# A minibinder against a UPF0102 protein

The target was the Alteromonadaceae UPF0102 protein SAMN05216361_2782: MKTARLIGFDQESRACAYLQQQGLTLVAKNVYFRGGELDLIMRDKETWVCVEVKFRSKSHYGSAAETISPAKIRRMGAAFQRYLSDNGVNPSMAPMRLDALVIDNKKVNWIKNIGV

The starting design was a 93-residue minibinder: SLNDLPKKELRKVAIQTVDFAAATAGLPVLGKEIKQSVRMVEDKEDLREYFKKIADFFKIFFEMFIENTDNKKNLKAWKAGKKAMKDVLKQLN

Structure prediction before any mutation:
């Protein structure tokens, strides 16, 4: 039998379930690349979406739109393009998007298209 | 009350609970995956603990949707789903 056989219920799984209920389809979780992981790779109809999931502590101050550094966004985008290419999807031809999903207790902020 | 059930019956209740919760949440694929996991748990105490995790997961999930939805159409169902998961957790305590 394979390793990871039981479905887990960690915070990332909750984030994934939220997006699935919103109509996205899961393609992959925790895709490893040099320097980190892509959290969720999903489909929004014809669009390939890479979602960065962030969980906030109970104490949070007016962070500006849950900012992910431009350098990280560029690395995510490059890794996501490579993932698609390695899986037979032409990233020059396929609609693709980077999103962030910020979860603060029960409050959800889905920030679409952070890589523009 | 659920703690008094034999393992076989506890598993049936867990599967029925997943069917209800997944349908109510609109997550049929995840529901199928969770049921497969329930069938793989062999020890009764492990099954009881896994069932608690399932119920807690769906309770929190319904809370998230109650809190974040513009879609009032499902609100009653999600509140009922939340209540059902709370009742399961109470019985597994």
């Amino acid at each position: 039998m394979k390793t990871a056989r039981l479905i887990g219920f960690d915070q990332e799984s909750r984030a994934c379930a939220y997006l699935q209920q919103q109509g996205l389809t899961l393609v992959a979780k925790n895709v490893y690349f040099r320097g980190g992981e892509l959290d969720l790779i999903m489909r929004d109809k014809e669009t390939w979406v890479c979602v960065e999931v962030k969980f906030r502590s109970k104490s949070h101050y007016g962070s500006a739109a849950e900012t992910i550094s431009p350098a990280k966004i560029r690395r995510m985008g490059a890794a996501f393009q490579r993932y698609l290419s390695d899986n037979g999807v032409n990233p020059s031809m396929a609609p693709m998007r980077l999103d962030a999903l910020v979860i603060d207790n029960k409050k959800v902020n889905w920030i679409k298209n952070i890589g523009v | 009350s659920l703690n008094d059930l034999p393992k076989k019956e506890l598993r049936k209740v867990a599967i029925q609970t997943v069917d209800f919760a997944a349908a109510t949440a609109g997550l049929p694929v995840l529901g199928k995956e969770i049921k497969q996991s329930v069938r793989m748990v062999e020890d009764k105490e492990d099954l009881r603990e896994y069932f608690k995790k399932i119920a807690d997961f769906f309770k929190i999930f319904f809370e998230m949707f109650i809190e974040n939805t513009d879609n009032k159409k499902n609100l009653k169902a999600w509140k009922a789903g939340k209540k059902a998961m709370k009742d399961v957790l109470k019985q597994l305590n």

The site comprised a target loop carrying L6, I7 and F9, a helical face from R14 to Q21, and a loop-and-strand segment around K106. The binder met it mainly with its second and third helices. All structures, and all verdicts on whether binding rose, fell or held steady, came from computation rather than measurement. Each candidate carried binder substitutions and was compared with the incumbent, the best design so far.

## The target's N-terminal loop

The first candidate combined A to V at position 25 with Y to M at position 50, for a large predicted loss. Binder Y50 had packed against target L6 and F9 and hydrogen-bonded to the I7 backbone. Methionine, lacking the ring and hydroxyl, only brushed F9. Position 25 grazed target Q21 both before and after, so position 50 seemed the likelier cause.

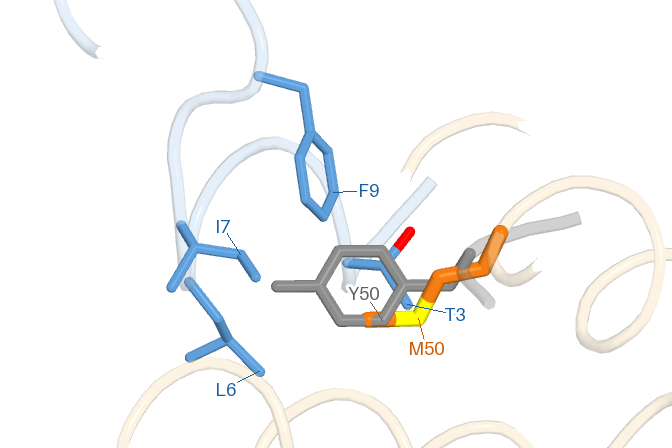
Y to M at binder position 50 near target L6, I7 and F9, with the old side chain gray, the new one orange and target residues blue. Dashes in these pictures mark polar contacts in a single prediction; the discussion ignores those that don't recur across predictions.

S to V at position 37, with I to V at position 54, was expected to reduce affinity. Binder V37 touched target L6 and I7 but could not make serine's hydrogen bond to the I7 backbone. V54 still reached target F9, while binder I34, M40 and V41 lost contacts with the loop.

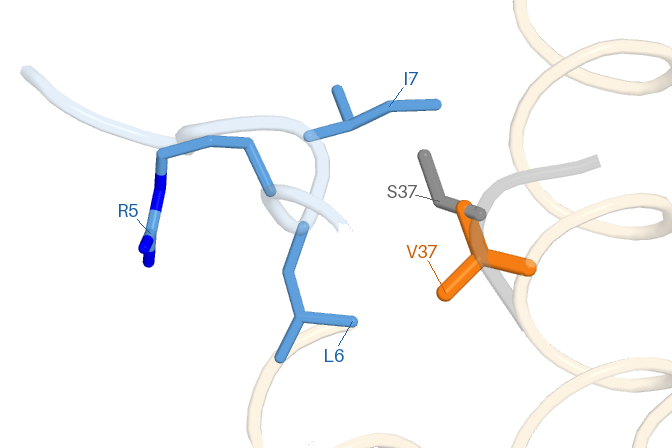
S to V at position 37, beside target R5, L6 and I7.

E to W at position 33 and Y to E at position 50 made a candidate much less likely to bind, by the model. It could not be placed reliably on the target, so its contacts were unknown. Plausibly, charge suited the hydrophobic L6 and F9 poorly, though tryptophan might also have crowded target I7, where binder E33 had rested.

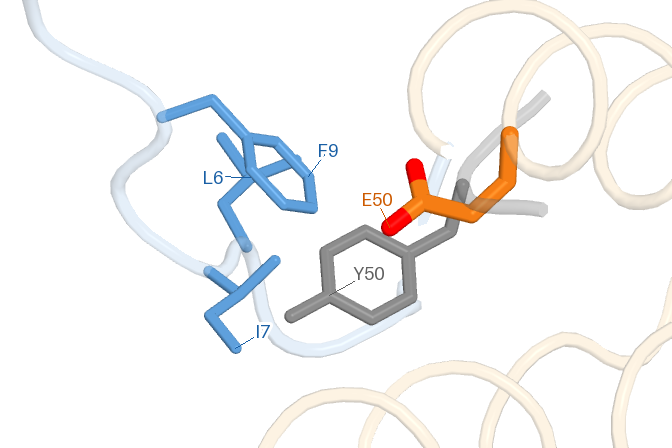
Y to E at position 50, with target L6, I7 and F9.

Pairing S to W at position 37 with V to F at position 41 was predicted to impair binding severely. Binder W37 spread across target R5, L6 and I7, and F41 kept the L6 contact. However, the hydrogen bonds from positions 37 and 50 to target I7 both vanished, suggesting that the added bulk disturbed the fit.

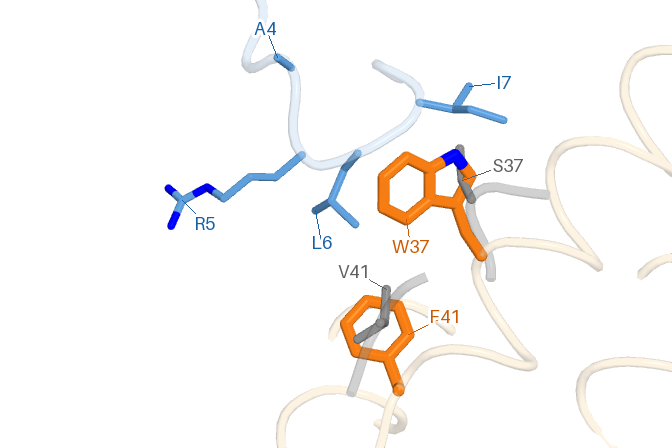
S to W at position 37 and V to F at position 41, near target R5, L6 and I7.

A predicted loss followed S to T at position 37 and I to T at position 54. Threonine retained a hydroxyl at position 37, yet neither it nor binder Y50 bonded to target I7, perhaps because the branched side chain sat differently. The smaller, more polar T54 hardly reached target F9.

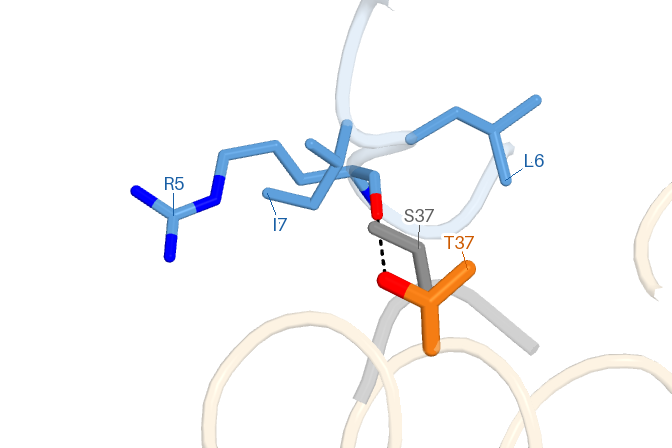
S to T at position 37, alongside target R5, L6 and I7.

S to A at position 37, together with E to D at position 67, was predicted to be very harmful. Alanine kept contact with target L6 but had no hydroxyl for I7, so smallness alone did not appear sufficient. The shorter binder D67 also lost target K107 and only skimmed K106, leaving the blame uncertain.

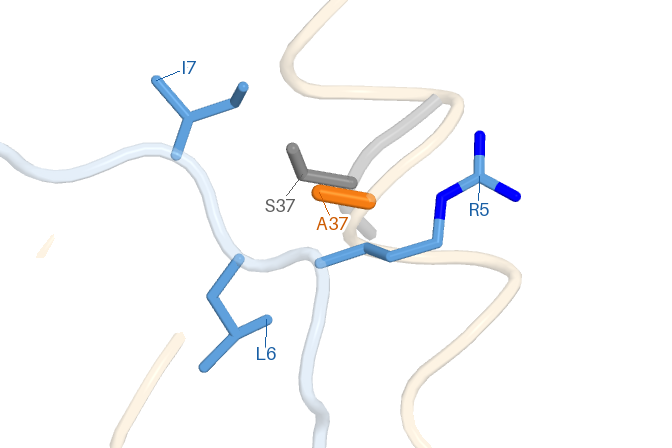
S to A at position 37, next to target R5, L6 and I7.

With S to Y at position 37 and Y to H at position 50, affinity was expected to fall sharply. Binder Y37 lay against target I7 without hydrogen-bonding, and H50 made no lasting contact. Both bonds to the I7 backbone were gone, as was much of the packing around target L6.

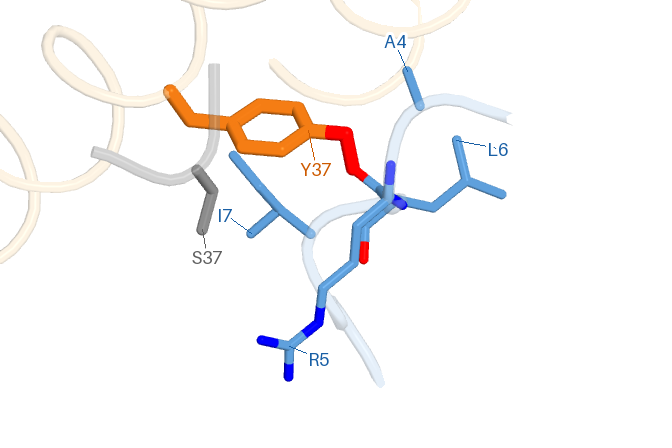
S to Y at position 37, with target R5, L6 and I7.

The starting design remained the incumbent.

## The target's helical face

L to V at position 27 and V to Y at position 41 brought a large predicted loss. Binder L27 had reached from a loop to target A17, Q20 and Q21, whereas the shorter valine just grazed A17. Y41 still touched target L6, but binder Y50 no longer did, so either end of the interface could have suffered.

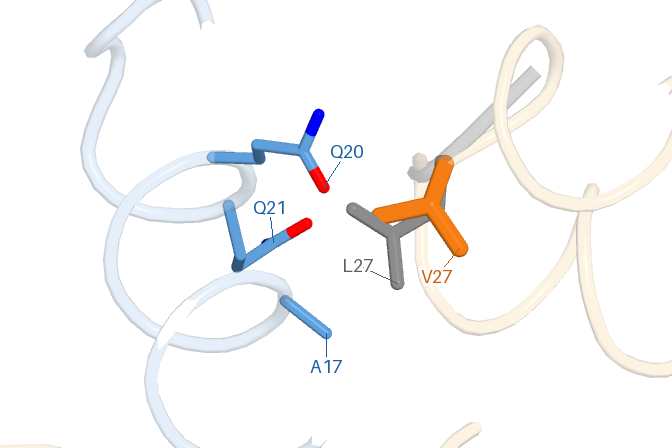
L to V at position 27, facing target A17, Q20 and Q21.

The candidate with L to I at position 30 and F to Y at position 57 was less likely to bind, by the model. Binder I30 sat more firmly against target A17, but Y57 kept F9 and lost R14. Binder F61 picked up target R14 while giving up Y18 and Q21, hinting that the substitutions had shifted the packing along the helix.

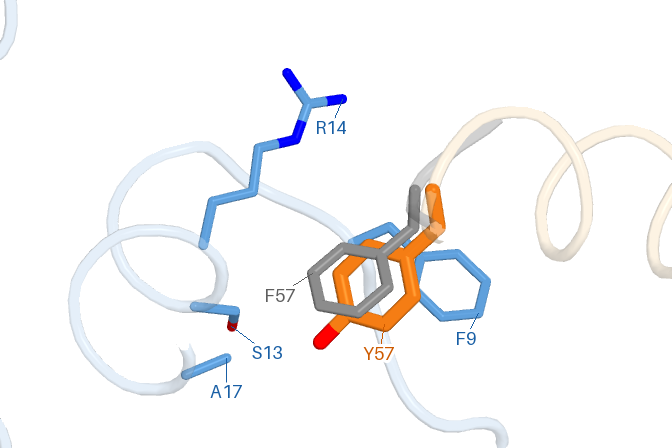
F to Y at position 57, among target F9, R14 and A17.

F to V at position 57 plus F to P at position 61 was predicted to impair binding greatly, and no dependable binding arrangement emerged. The two binder rings had covered target F9, R14, A17, Y18 and Q21. Losing them probably removed much hydrophobic contact, and proline may also have distorted the binder's third helix. The incumbent was unchanged.

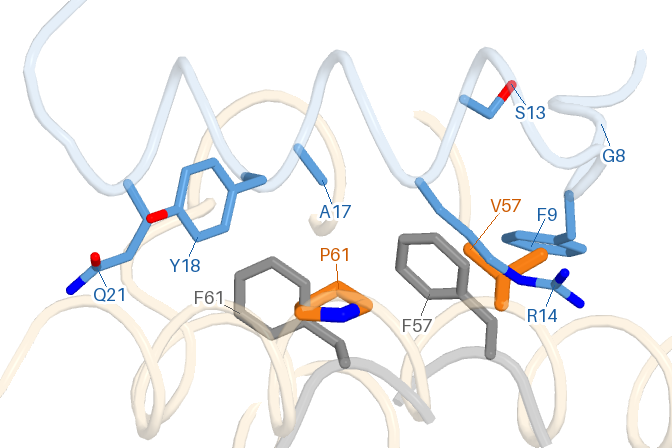
F to V at position 57 and F to P at position 61, laid onto the incumbent's pose near target F9, R14, A17, Y18 and Q21.

## The target's K106 segment and the rest of the site

M to E at position 40, with I to W at position 60, yielded a predicted gain and became the incumbent. Binder E40 gave up methionine's contact with target L6, while W60 lay against target R14, as isoleucine had. A broad aromatic ring can pack well on arginine, making W60 a plausible contributor, but neither substitution was tested alone.

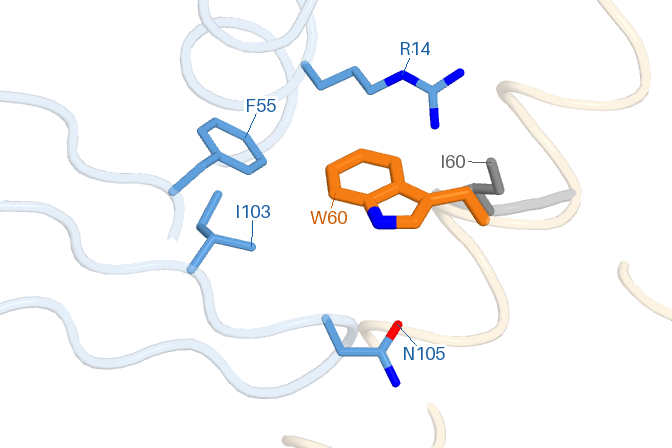
I to W at position 60, near target R14, F55, I103 and N105.

M to V at position 64 and N to M at position 68 were together expected to enhance affinity, and both were carried forward. Binder V64 preserved contacts with target Y18, K106 and V108, and W60 gained a hydrogen bond to the target N105 backbone. Yet M68 surrendered asparagine's bonds to the target K106 and V108 backbones, and binder E63 lost its salt bridge to K106. The contacts did not readily explain the result.

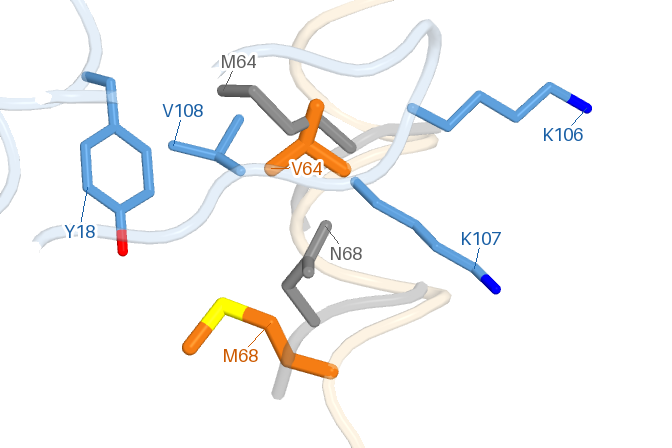
M to V at position 64 and N to M at position 68, beside target Y18, K106, K107 and V108.

Y to W at position 50 and K to M at position 53 were predicted to be harmful. Binder W50 touched target M1, I7 and F9, and M53 stayed on F9. Positions 37 and 50 both lost their L6 contacts and I7 hydrogen bonds, suggesting that a larger ring could not stand in for tyrosine.

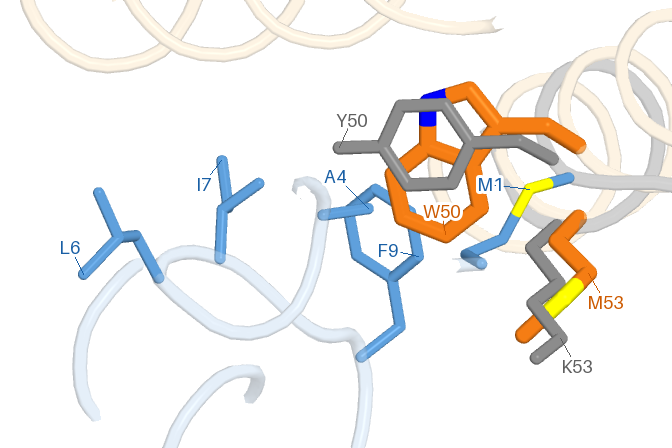
Y to W at position 50 and K to M at position 53, near target M1, L6, I7 and F9.

Q to K at position 36 and M to N at position 68 left predicted binding about the same, and the incumbent stayed. Position 36 had no persistent target contact with either residue. Binder N68 recovered its bonds to the target K106 and V108 backbones, a reminder that extra hydrogen bonds need not bring a net benefit.

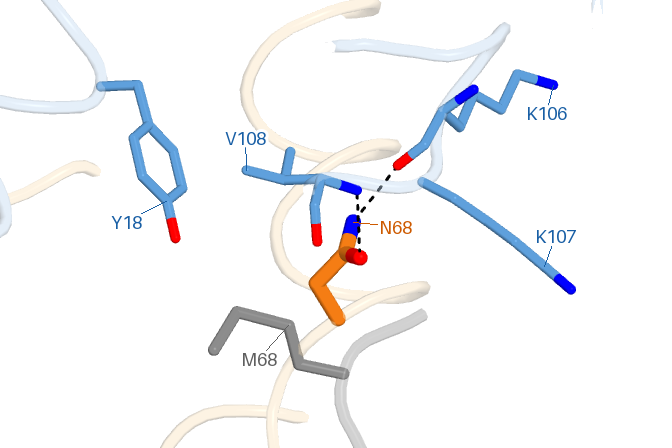
M to N at position 68, with target Y18, K106, K107 and V108.

F to L at position 65, with M to N at position 68, was predicted to improve binding and produced a new incumbent. Binder L65 kept target Q21 but released Y18, and N68 again formed its backbone bonds. Binder E63 regained its salt bridge to target K106, and the binder A25 backbone bonded to Q21, although W60 lost its N105 bond. Since N68 had brought no gain alongside K36, the smaller leucine may have helped the binder settle, alone or in concert with N68.

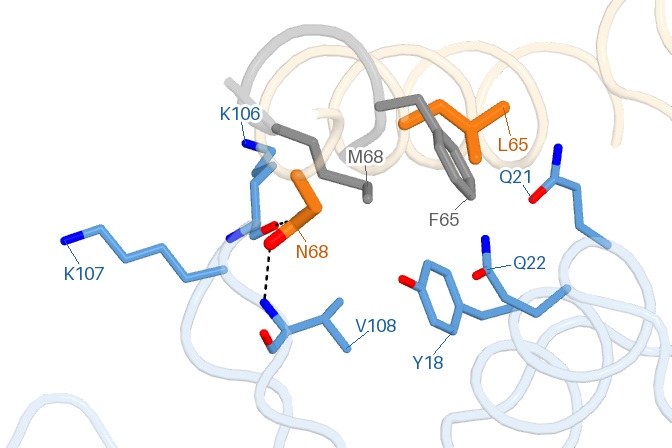
F to L at position 65 and M to N at position 68, near target Y18, Q21, K106 and V108.

I to V at position 34 and F to V at position 57 gave a predicted loss. Binder V34 kept target I7 and F9, but V57 reached only F9, losing R14 and A17. The salt bridge from binder D56 to target R14 also disappeared. Valine seemed too short to span the target's loop and helix.

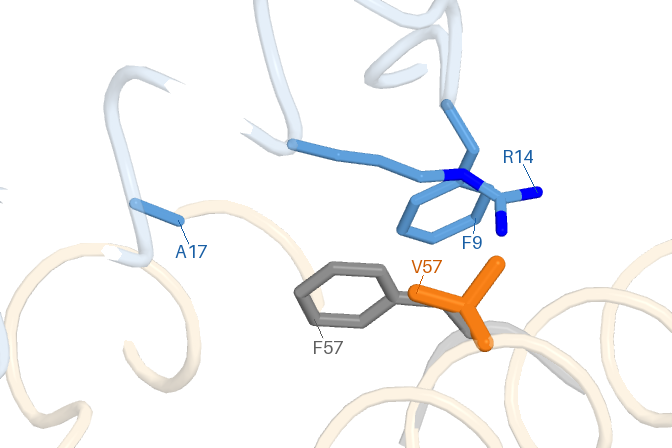
F to V at position 57, against target F9, R14 and A17.

## The whole interface

The best design retained E40, W60, V64 and L65, with position 68 back to asparagine. It was much more likely to bind than the starting design, by the model, and its interface was predicted with confidence.

Its sequence was: SLNDLPKKELRKVAIQTVDFAAATAGLPVLGKEIKQSVREVEDKEDLREYFKKIADFFKWFFEVLIENTDNKKNLKAWKAGKKAMKDVLKQLN

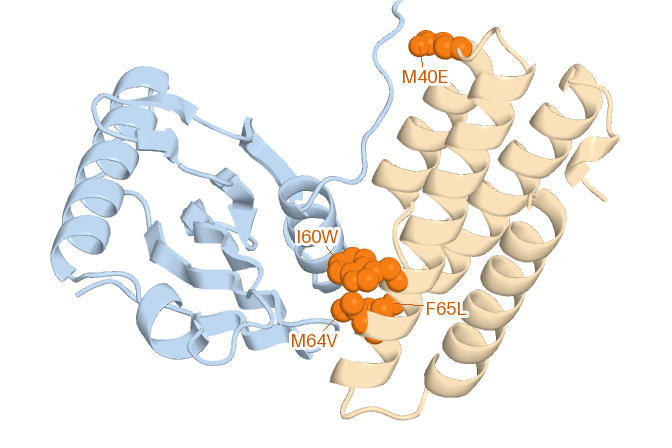
The final complex, with the target pale blue, the binder pale orange and side chains that differ from the start as orange spheres.

At the target's N-terminal loop, the predictions favored binder S37 and Y50, whose hydroxyls could bond to the I7 backbone, amid hydrophobic packing from I34, V41 and I54. Along the target helix, they favored the reach of L27 and the rings of F57 and F61. The best design also placed W60 against target R14, F55, I103 and K106, with medium-sized hydrophobic side chains at 64 and 65. Its acidic D56 and E63 paired with target R14 and K106, while position 68 tolerated asparagine or methionine.

Because substitutions came in pairs, advice on any single position remained an inference. The predictions argued against replacing S37, Y50 or F57, even with close relatives, and against bulky rings at 41, shorter side chains at 27, 54 or 67, and proline within the third helix.